# Shaping an antibody Fv against FliT

The target is the flagellar protein FliT from Halomonadaceae.

Target sequence: MAMTTARAVLEGYAQLRQQVAIMLELARAGEWDALIERQAGYLQLADRLRQLDREVELDIDGAQRKAELLEAILADDLAIREQLVARRDELGQLMDSSRRQRDLHRSYGKQASSVVSGSDDFGQGIS

Starting Fv, numbered sequentially along each chain: VH: QITLKESGPTLVKPTQTLTLTCTVSGFSLTSDDVHWIRQPPGKALEWLGVIFSDGSKRYNAAFMSRLTITKDNSKNQVVLTMNNMDPVDTATYYCARGEKYSFYLDYWGQGTLVTVSS VL: DIQMTQSPSSLSASVGDRVTITCKASQDVGGIIAWYQQKPGKAPKLLIYDATTRYTGVPDRFSGSGYGTDFTFTISSLQPEDIATYFCQQGLNDVYTFGQGTKLEIK

Every structure and binding outcome I describe comes from computation, and none from experiment.

## Around target Arg7 and Arg65

We begin with VL p.Asp94Ile in CDR-L3, where the aspartate rests against target Met3 and forms a salt bridge with target Arg7. As for this change, the candidate is predicted to bind about as tightly as the template, my name for the best design so far. The isoleucine still touches Arg7, and VH Asp33 picks up a salt bridge there, which may compensate. The template stays.

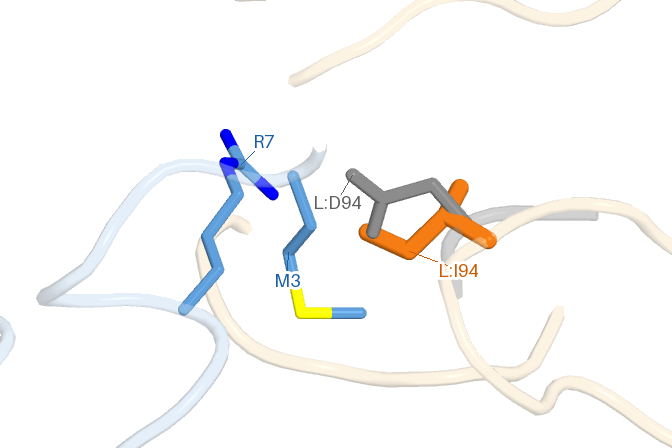
VL p.Asp94Ile with target Met3 and Arg7, showing the old side chain in gray, the new one in orange and the target's residues in blue. Only one of the repeated predictions is pictured each time, with dashes for its possible hydrogen bonds; some don't hold up in repeat predictions, and the text doesn't count them.

Next come VH p.Phe52Asp and p.Tyr101Val. The phenylalanine, in CDR-H2, lies against target Arg7. The tyrosine, in CDR-H3, contacts target Arg7, Leu10, Asp61 and Gly62 and hydrogen-bonds to Asp59. Here's my read on the pair: probably a large loss in predicted affinity. No reliable binding pose emerges. Removing both rings may strip away too much packing, and we keep neither change.

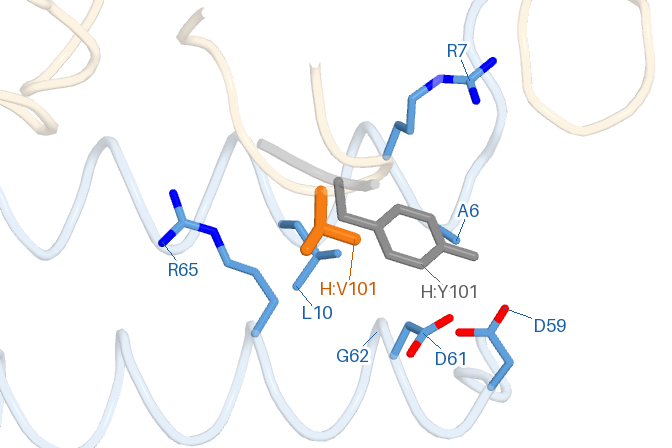
VH p.Tyr101Val, laid onto the earlier pose, with target residues including Arg7, Leu10 and Asp59.

Now take VH p.Phe52Trp with p.Ser102Lys. The phenylalanine touches target Arg7, while the CDR-H3 serine has no steady partner. Carrying both, the candidate is predicted to be a stronger binder, and it becomes the template. The tryptophan stays on Arg7, the lysine lies along target Arg65 despite their like charges, and VH Tyr101 reaches target Ala6. Extra packing may explain the gain, though I can't credit either change alone.

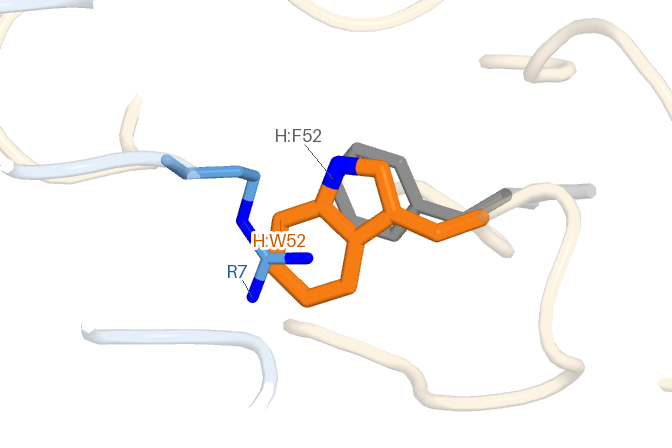
VH p.Phe52Trp beside target Arg7.

VH p.Gly98Glu replaces a CDR-H3 glycine that makes no lasting target contact. Assessed in the model, this candidate performs like the template, which stays. The glutamate forms a salt bridge with target Arg7, while VL Ile32 loses touch with target Gln15. The new charge pair may only just repay the cost of shedding water.

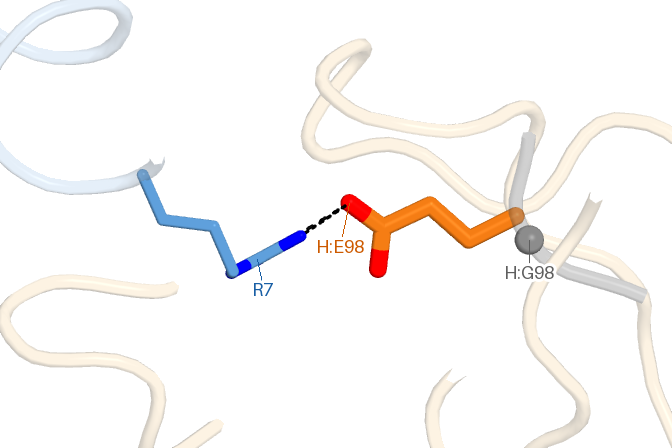
VH p.Gly98Glu beside target Arg7.

Consider VL p.Asp50Thr with p.Leu92Asn. The CDR-L2 aspartate pairs with target Arg65, and the CDR-L3 leucine leans on target Glu11. This variant is expected to associate far less readily than the template, so we leave it. The model cannot place it confidently. I suspect the missing charge, but the leucine could matter too.

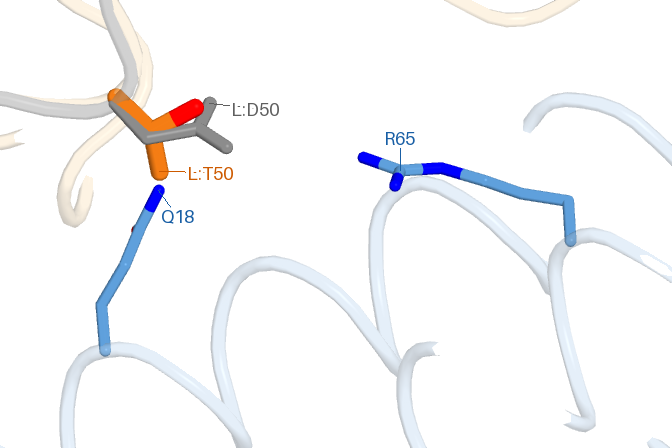
VL p.Asp50Thr, laid onto the earlier pose, with target Gln18 and Arg65.

The next candidate combines VH p.Trp52Gln, VH p.Lys102Tyr and VL p.Gly31Leu. The tryptophan contacts target Arg7, the lysine contacts target Arg65, and the CDR-L1 glycine grazes target Gln18. With these changes, modelled binding is about as tight as before, and the template stays.

The pose shifts. The glutamine still meets Arg7, the tyrosine touches Arg65 and hydrogen-bonds to target Glu68, and the leucine settles against target Arg17 and Gln18. Meanwhile VH Lys100 loses its salt bridge to target Asp61, and VH Phe103 leaves target Glu11, so gains and losses may cancel.

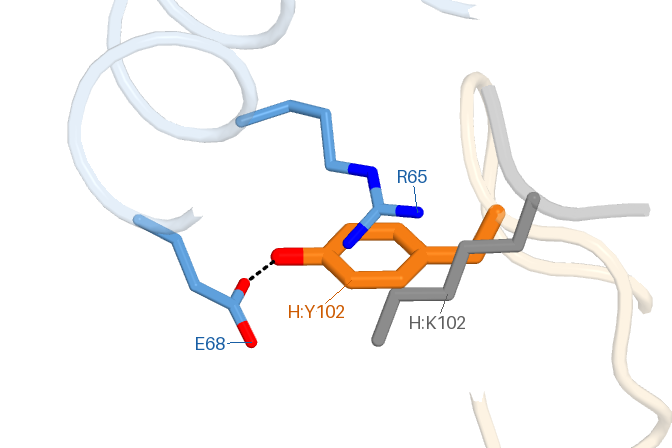
VH p.Lys102Tyr with target Arg65 and Glu68.

What about VH p.Trp52Tyr alone, exchanging the ring that sits on target Arg7? My read is a probable large drop in computed affinity, so tryptophan stays. There is no dependable pose to explain it. Ring size alone won't do, since phenylalanine and glutamine both fit here in other designs.

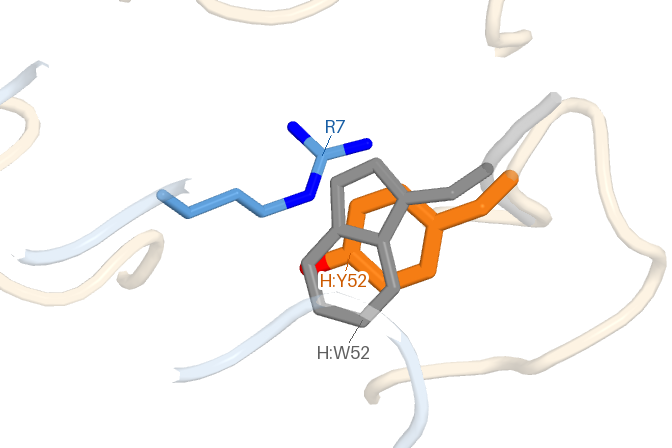
VH p.Trp52Tyr beside target Arg7.

## CDR-L1 and the target's first helix

We now pair VH p.Trp52Phe, at the target Arg7 contact, with VL p.Ile32Pro, where the isoleucine rests on target Gln15. Carrying these, the candidate is predicted to be a much weaker binder, and we discard it. The phenylalanine keeps Arg7, but the proline only brushes target Ala14, and VH Tyr101 loses target Ala6. Proline may distort the loop, though the smaller ring could share the blame.

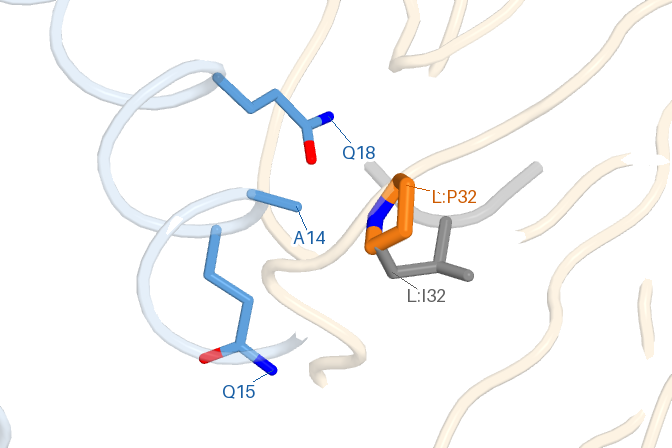
VL p.Ile32Pro with target Ala14, Gln15 and Gln18.

Nearby, VL p.Gly30Asn replaces a glycine that scarcely reaches target Gln15. On computed assessment, this candidate outperforms the template and takes its place. The asparagine lies against Gln15 and hydrogen-bonds to the backbone of target Glu11. Elsewhere, VH Tyr101 engages target Arg65, and VH Lys102 gains a salt bridge with target Glu68. A small amide plausibly suits this polar stretch of helix and helps seat the other loops.

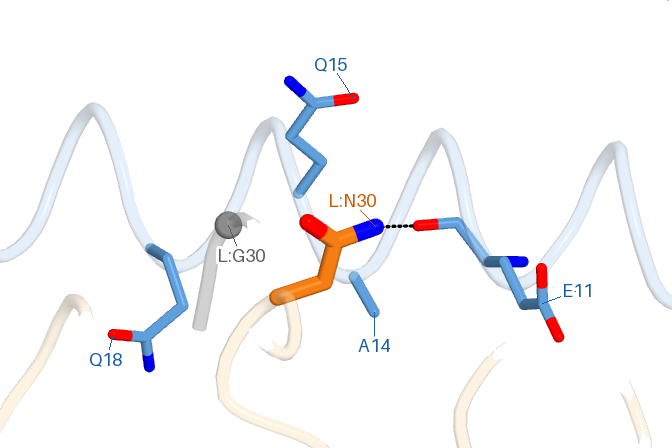
VL p.Gly30Asn with target Glu11, Ala14, Gln15 and Gln18.

## CDR-H3 and its surroundings

Here we combine VH p.Tyr101Gln with VL p.Gly31Leu. The tyrosine spans from target Ala6, Arg7 and Leu10 across to Asp59, Asp61, Gly62 and Arg65; the glycine skims target Gln18. The resulting Fv is expected to associate much less readily, and the template stays. No trustworthy pose appears. The same leucine was tolerated in an earlier combination, so I suspect the loss of the ring bridging those target segments.

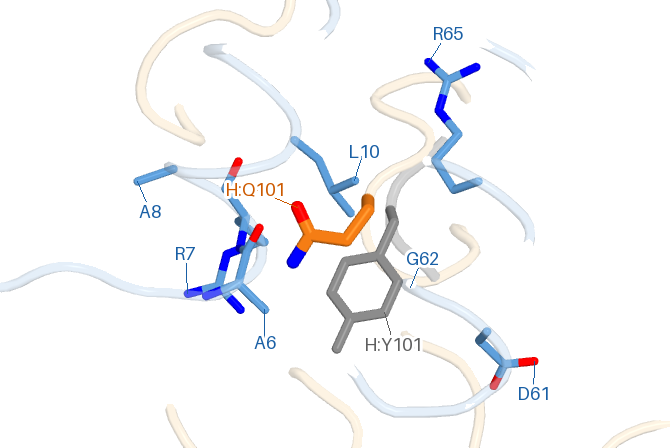
VH p.Tyr101Gln, laid onto the earlier pose, with target residues including Arg7, Leu10 and Arg65.

Next are VH p.Gly98Glu, VH p.Leu105Phe and VL p.Thr52Ser. Neither VH residue holds a steady contact, and the CDR-L2 threonine just brushes target Arg17. Regarding this trio, the prediction is binding much like the template's, so none is adopted. The glutamate pairs with target Arg7, which VH Phe103 and VL Tyr96 now also reach. The new phenylalanine finds no partner and the serine remains marginal, which may be why little changes.

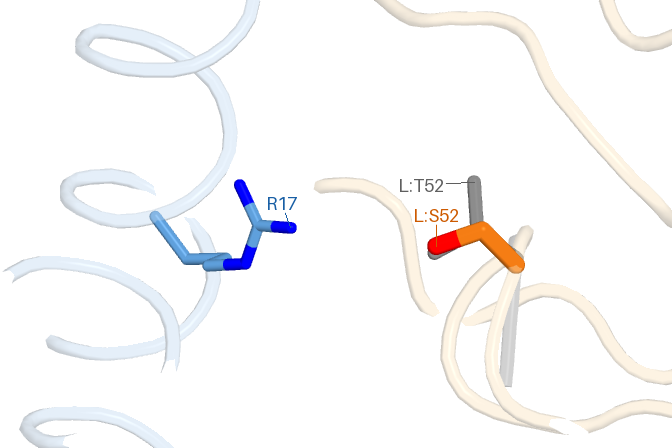
VL p.Thr52Ser beside target Arg17.

VH p.Lys100Asn replaces a lysine that forms a salt bridge with target Asp59 and lies against Asp61. Here's my read: probably a steep fall in predicted affinity, so we keep lysine. The asparagine hardly reaches either aspartate or target Met3, and VH Tyr101 loses its hydrogen bond to Asp59. This acidic patch seems to favor a long, positive side chain.

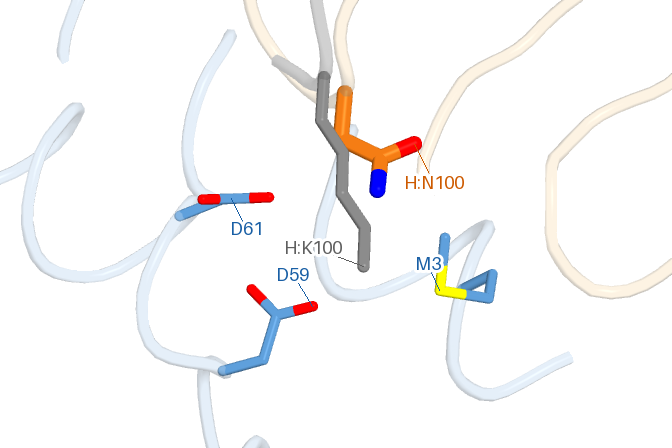
VH p.Lys100Asn with target Met3, Asp59 and Asp61.

We return to VH p.Gly98Glu, alone on the current template, where the glycine still lacks a partner. Carrying it, the Fv is predicted to be essentially no different a binder, and the template stays. The salt bridge to target Arg7 forms again, while VH Tyr101 loses its hydrogen bond to target Asp59. These may offset each other.

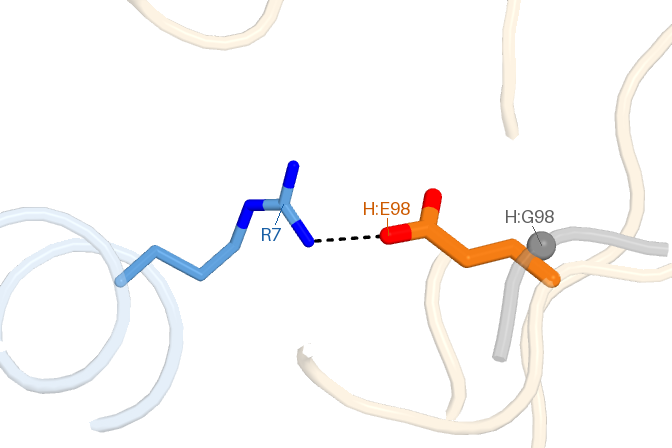
VH p.Gly98Glu with target Arg7.

## CDR-L3, CDR-L2 and their neighbors

VL p.Asn93Gly removes a CDR-L3 side chain at a position that makes a backbone hydrogen bond with target Glu11. Assessed computationally, the candidate falls far short of the template and is dropped. That bond survives, so the local contact doesn't explain the result. Farther off, VH Tyr101 loses its bond to target Asp59, and VH Lys102 its bridge to target Glu68. Perhaps glycine loosens the loop and unsettles the fit.

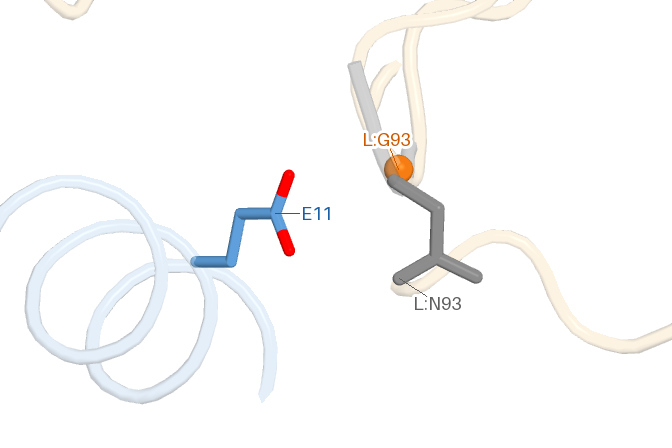
VL p.Asn93Gly beside target Glu11.

VL p.Asp50Ser alters the aspartate that pairs with target Arg65 and sits near the like charge of target Glu68. This variant is predicted to associate far less readily, so aspartate stays. The serine hydrogen-bonds to Arg65, but VH Tyr101, VL Asn30 and VL Tyr49 all lose hydrogen bonds to the target. A neutral hydroxyl apparently cannot replace the charge, which also fits the earlier threonine.

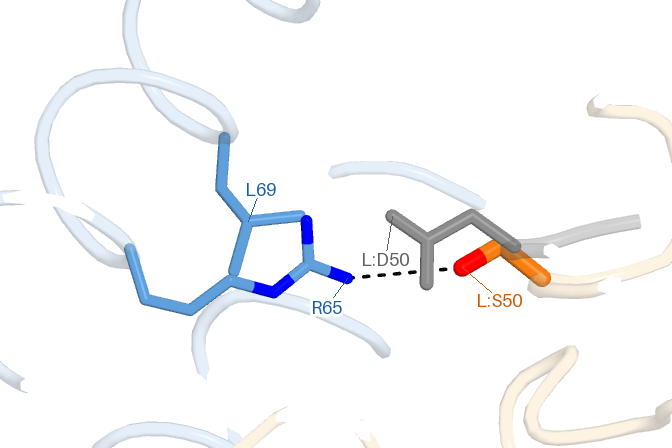
VL p.Asp50Ser with target Arg65 and Leu69.

Now VH p.Gly98Glu comes with VL p.Val29Asp and VL p.Ala51Leu. The glycine and the CDR-L1 valine have no stable contacts, and the CDR-L2 alanine grazes target Gln18. As for this combination, it is predicted to bind more tightly, and it becomes the template.

The leucine nestles against target Gln18 and Ile22, with a backbone hydrogen bond to Gln18, while the new aspartate only skims target Gln15. Both VH Glu98 and VH Asp33 pair with target Arg7. Since the glutamate alone makes no clear difference, I suspect the leucine's hydrophobic packing, though no candidate isolates it.

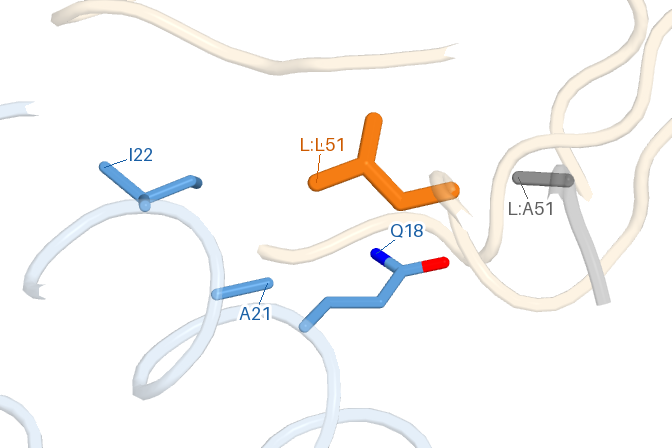
VL p.Ala51Leu with target Gln18, Ala21 and Ile22.

Then consider VL p.Tyr49Lys with p.Leu51Tyr. The framework tyrosine hydrogen-bonds to target Glu68, and the leucine sits on target Gln18 and Ile22. My read on these is a probable large loss in modelled affinity, and the template stays. The lysine finds no steady partner, despite a charge that could complement Glu68. The new tyrosine touches Gln18 but gives up Ile22 and the backbone bond, perhaps because its ring fits poorly. Either change could be responsible.

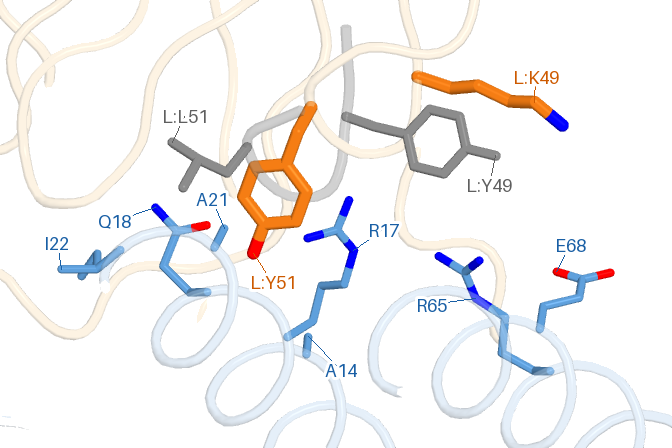
VL p.Leu51Tyr and p.Tyr49Lys with target residues including Gln18, Ile22, Arg65 and Glu68.

## The whole interface

The best design carries VH p.Phe52Trp, p.Gly98Glu and p.Ser102Lys, together with VL p.Val29Asp, p.Gly30Asn and p.Ala51Leu. It is predicted to bind far better than the starting Fv, with a confidently modelled interface.

Final sequence: VH: QITLKESGPTLVKPTQTLTLTCTVSGFSLTSDDVHWIRQPPGKALEWLGVIWSDGSKRYNAAFMSRLTITKDNSKNQVVLTMNNMDPVDTATYYCAREEKYKFYLDYWGQGTLVTVSS VL: DIQMTQSPSSLSASVGDRVTITCKASQDDNGIIAWYQQKPGKAPKLLIYDLTTRYTGVPDRFSGSGYGTDFTFTISSLQPEDIATYFCQQGLNDVYTFGQGTKLEIK

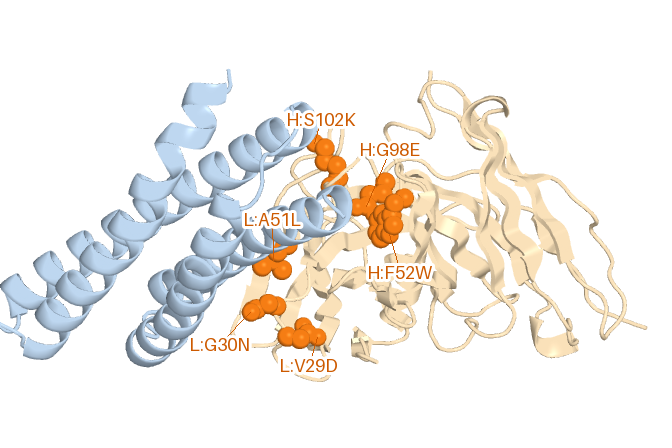
The final complex, with the target in pale blue, the binder in pale orange and side chains that differ from the start as orange spheres.

So what does FliT want? The predictions favor opposite charges in particular places: lysine at VH 100 for target Asp59, and aspartate at VL 50 for target Arg65. Around target Arg7, adding or removing an acid alone matters little.

They also favor aromatic packing near target Arg7 and Leu10, from VH Trp52, Tyr101 and Phe103, although the tyrosine is only ever changed in combination and the phenylalanine is never varied. At VH 102, lysine or tyrosine can reach target Glu68. Along the first helix, they favor asparagine at VL 30 and, less certainly, leucine at VL 51 against target Ile22.

They argue against neutralizing VH 100 or VL 50, against tyrosine at VH 52 and against glycine at VL 93. On the weaker evidence of combined changes, they also discourage removing the ring at VH 101, placing proline at VL 32, and pairing lysine at VL 49 with tyrosine at VL 51.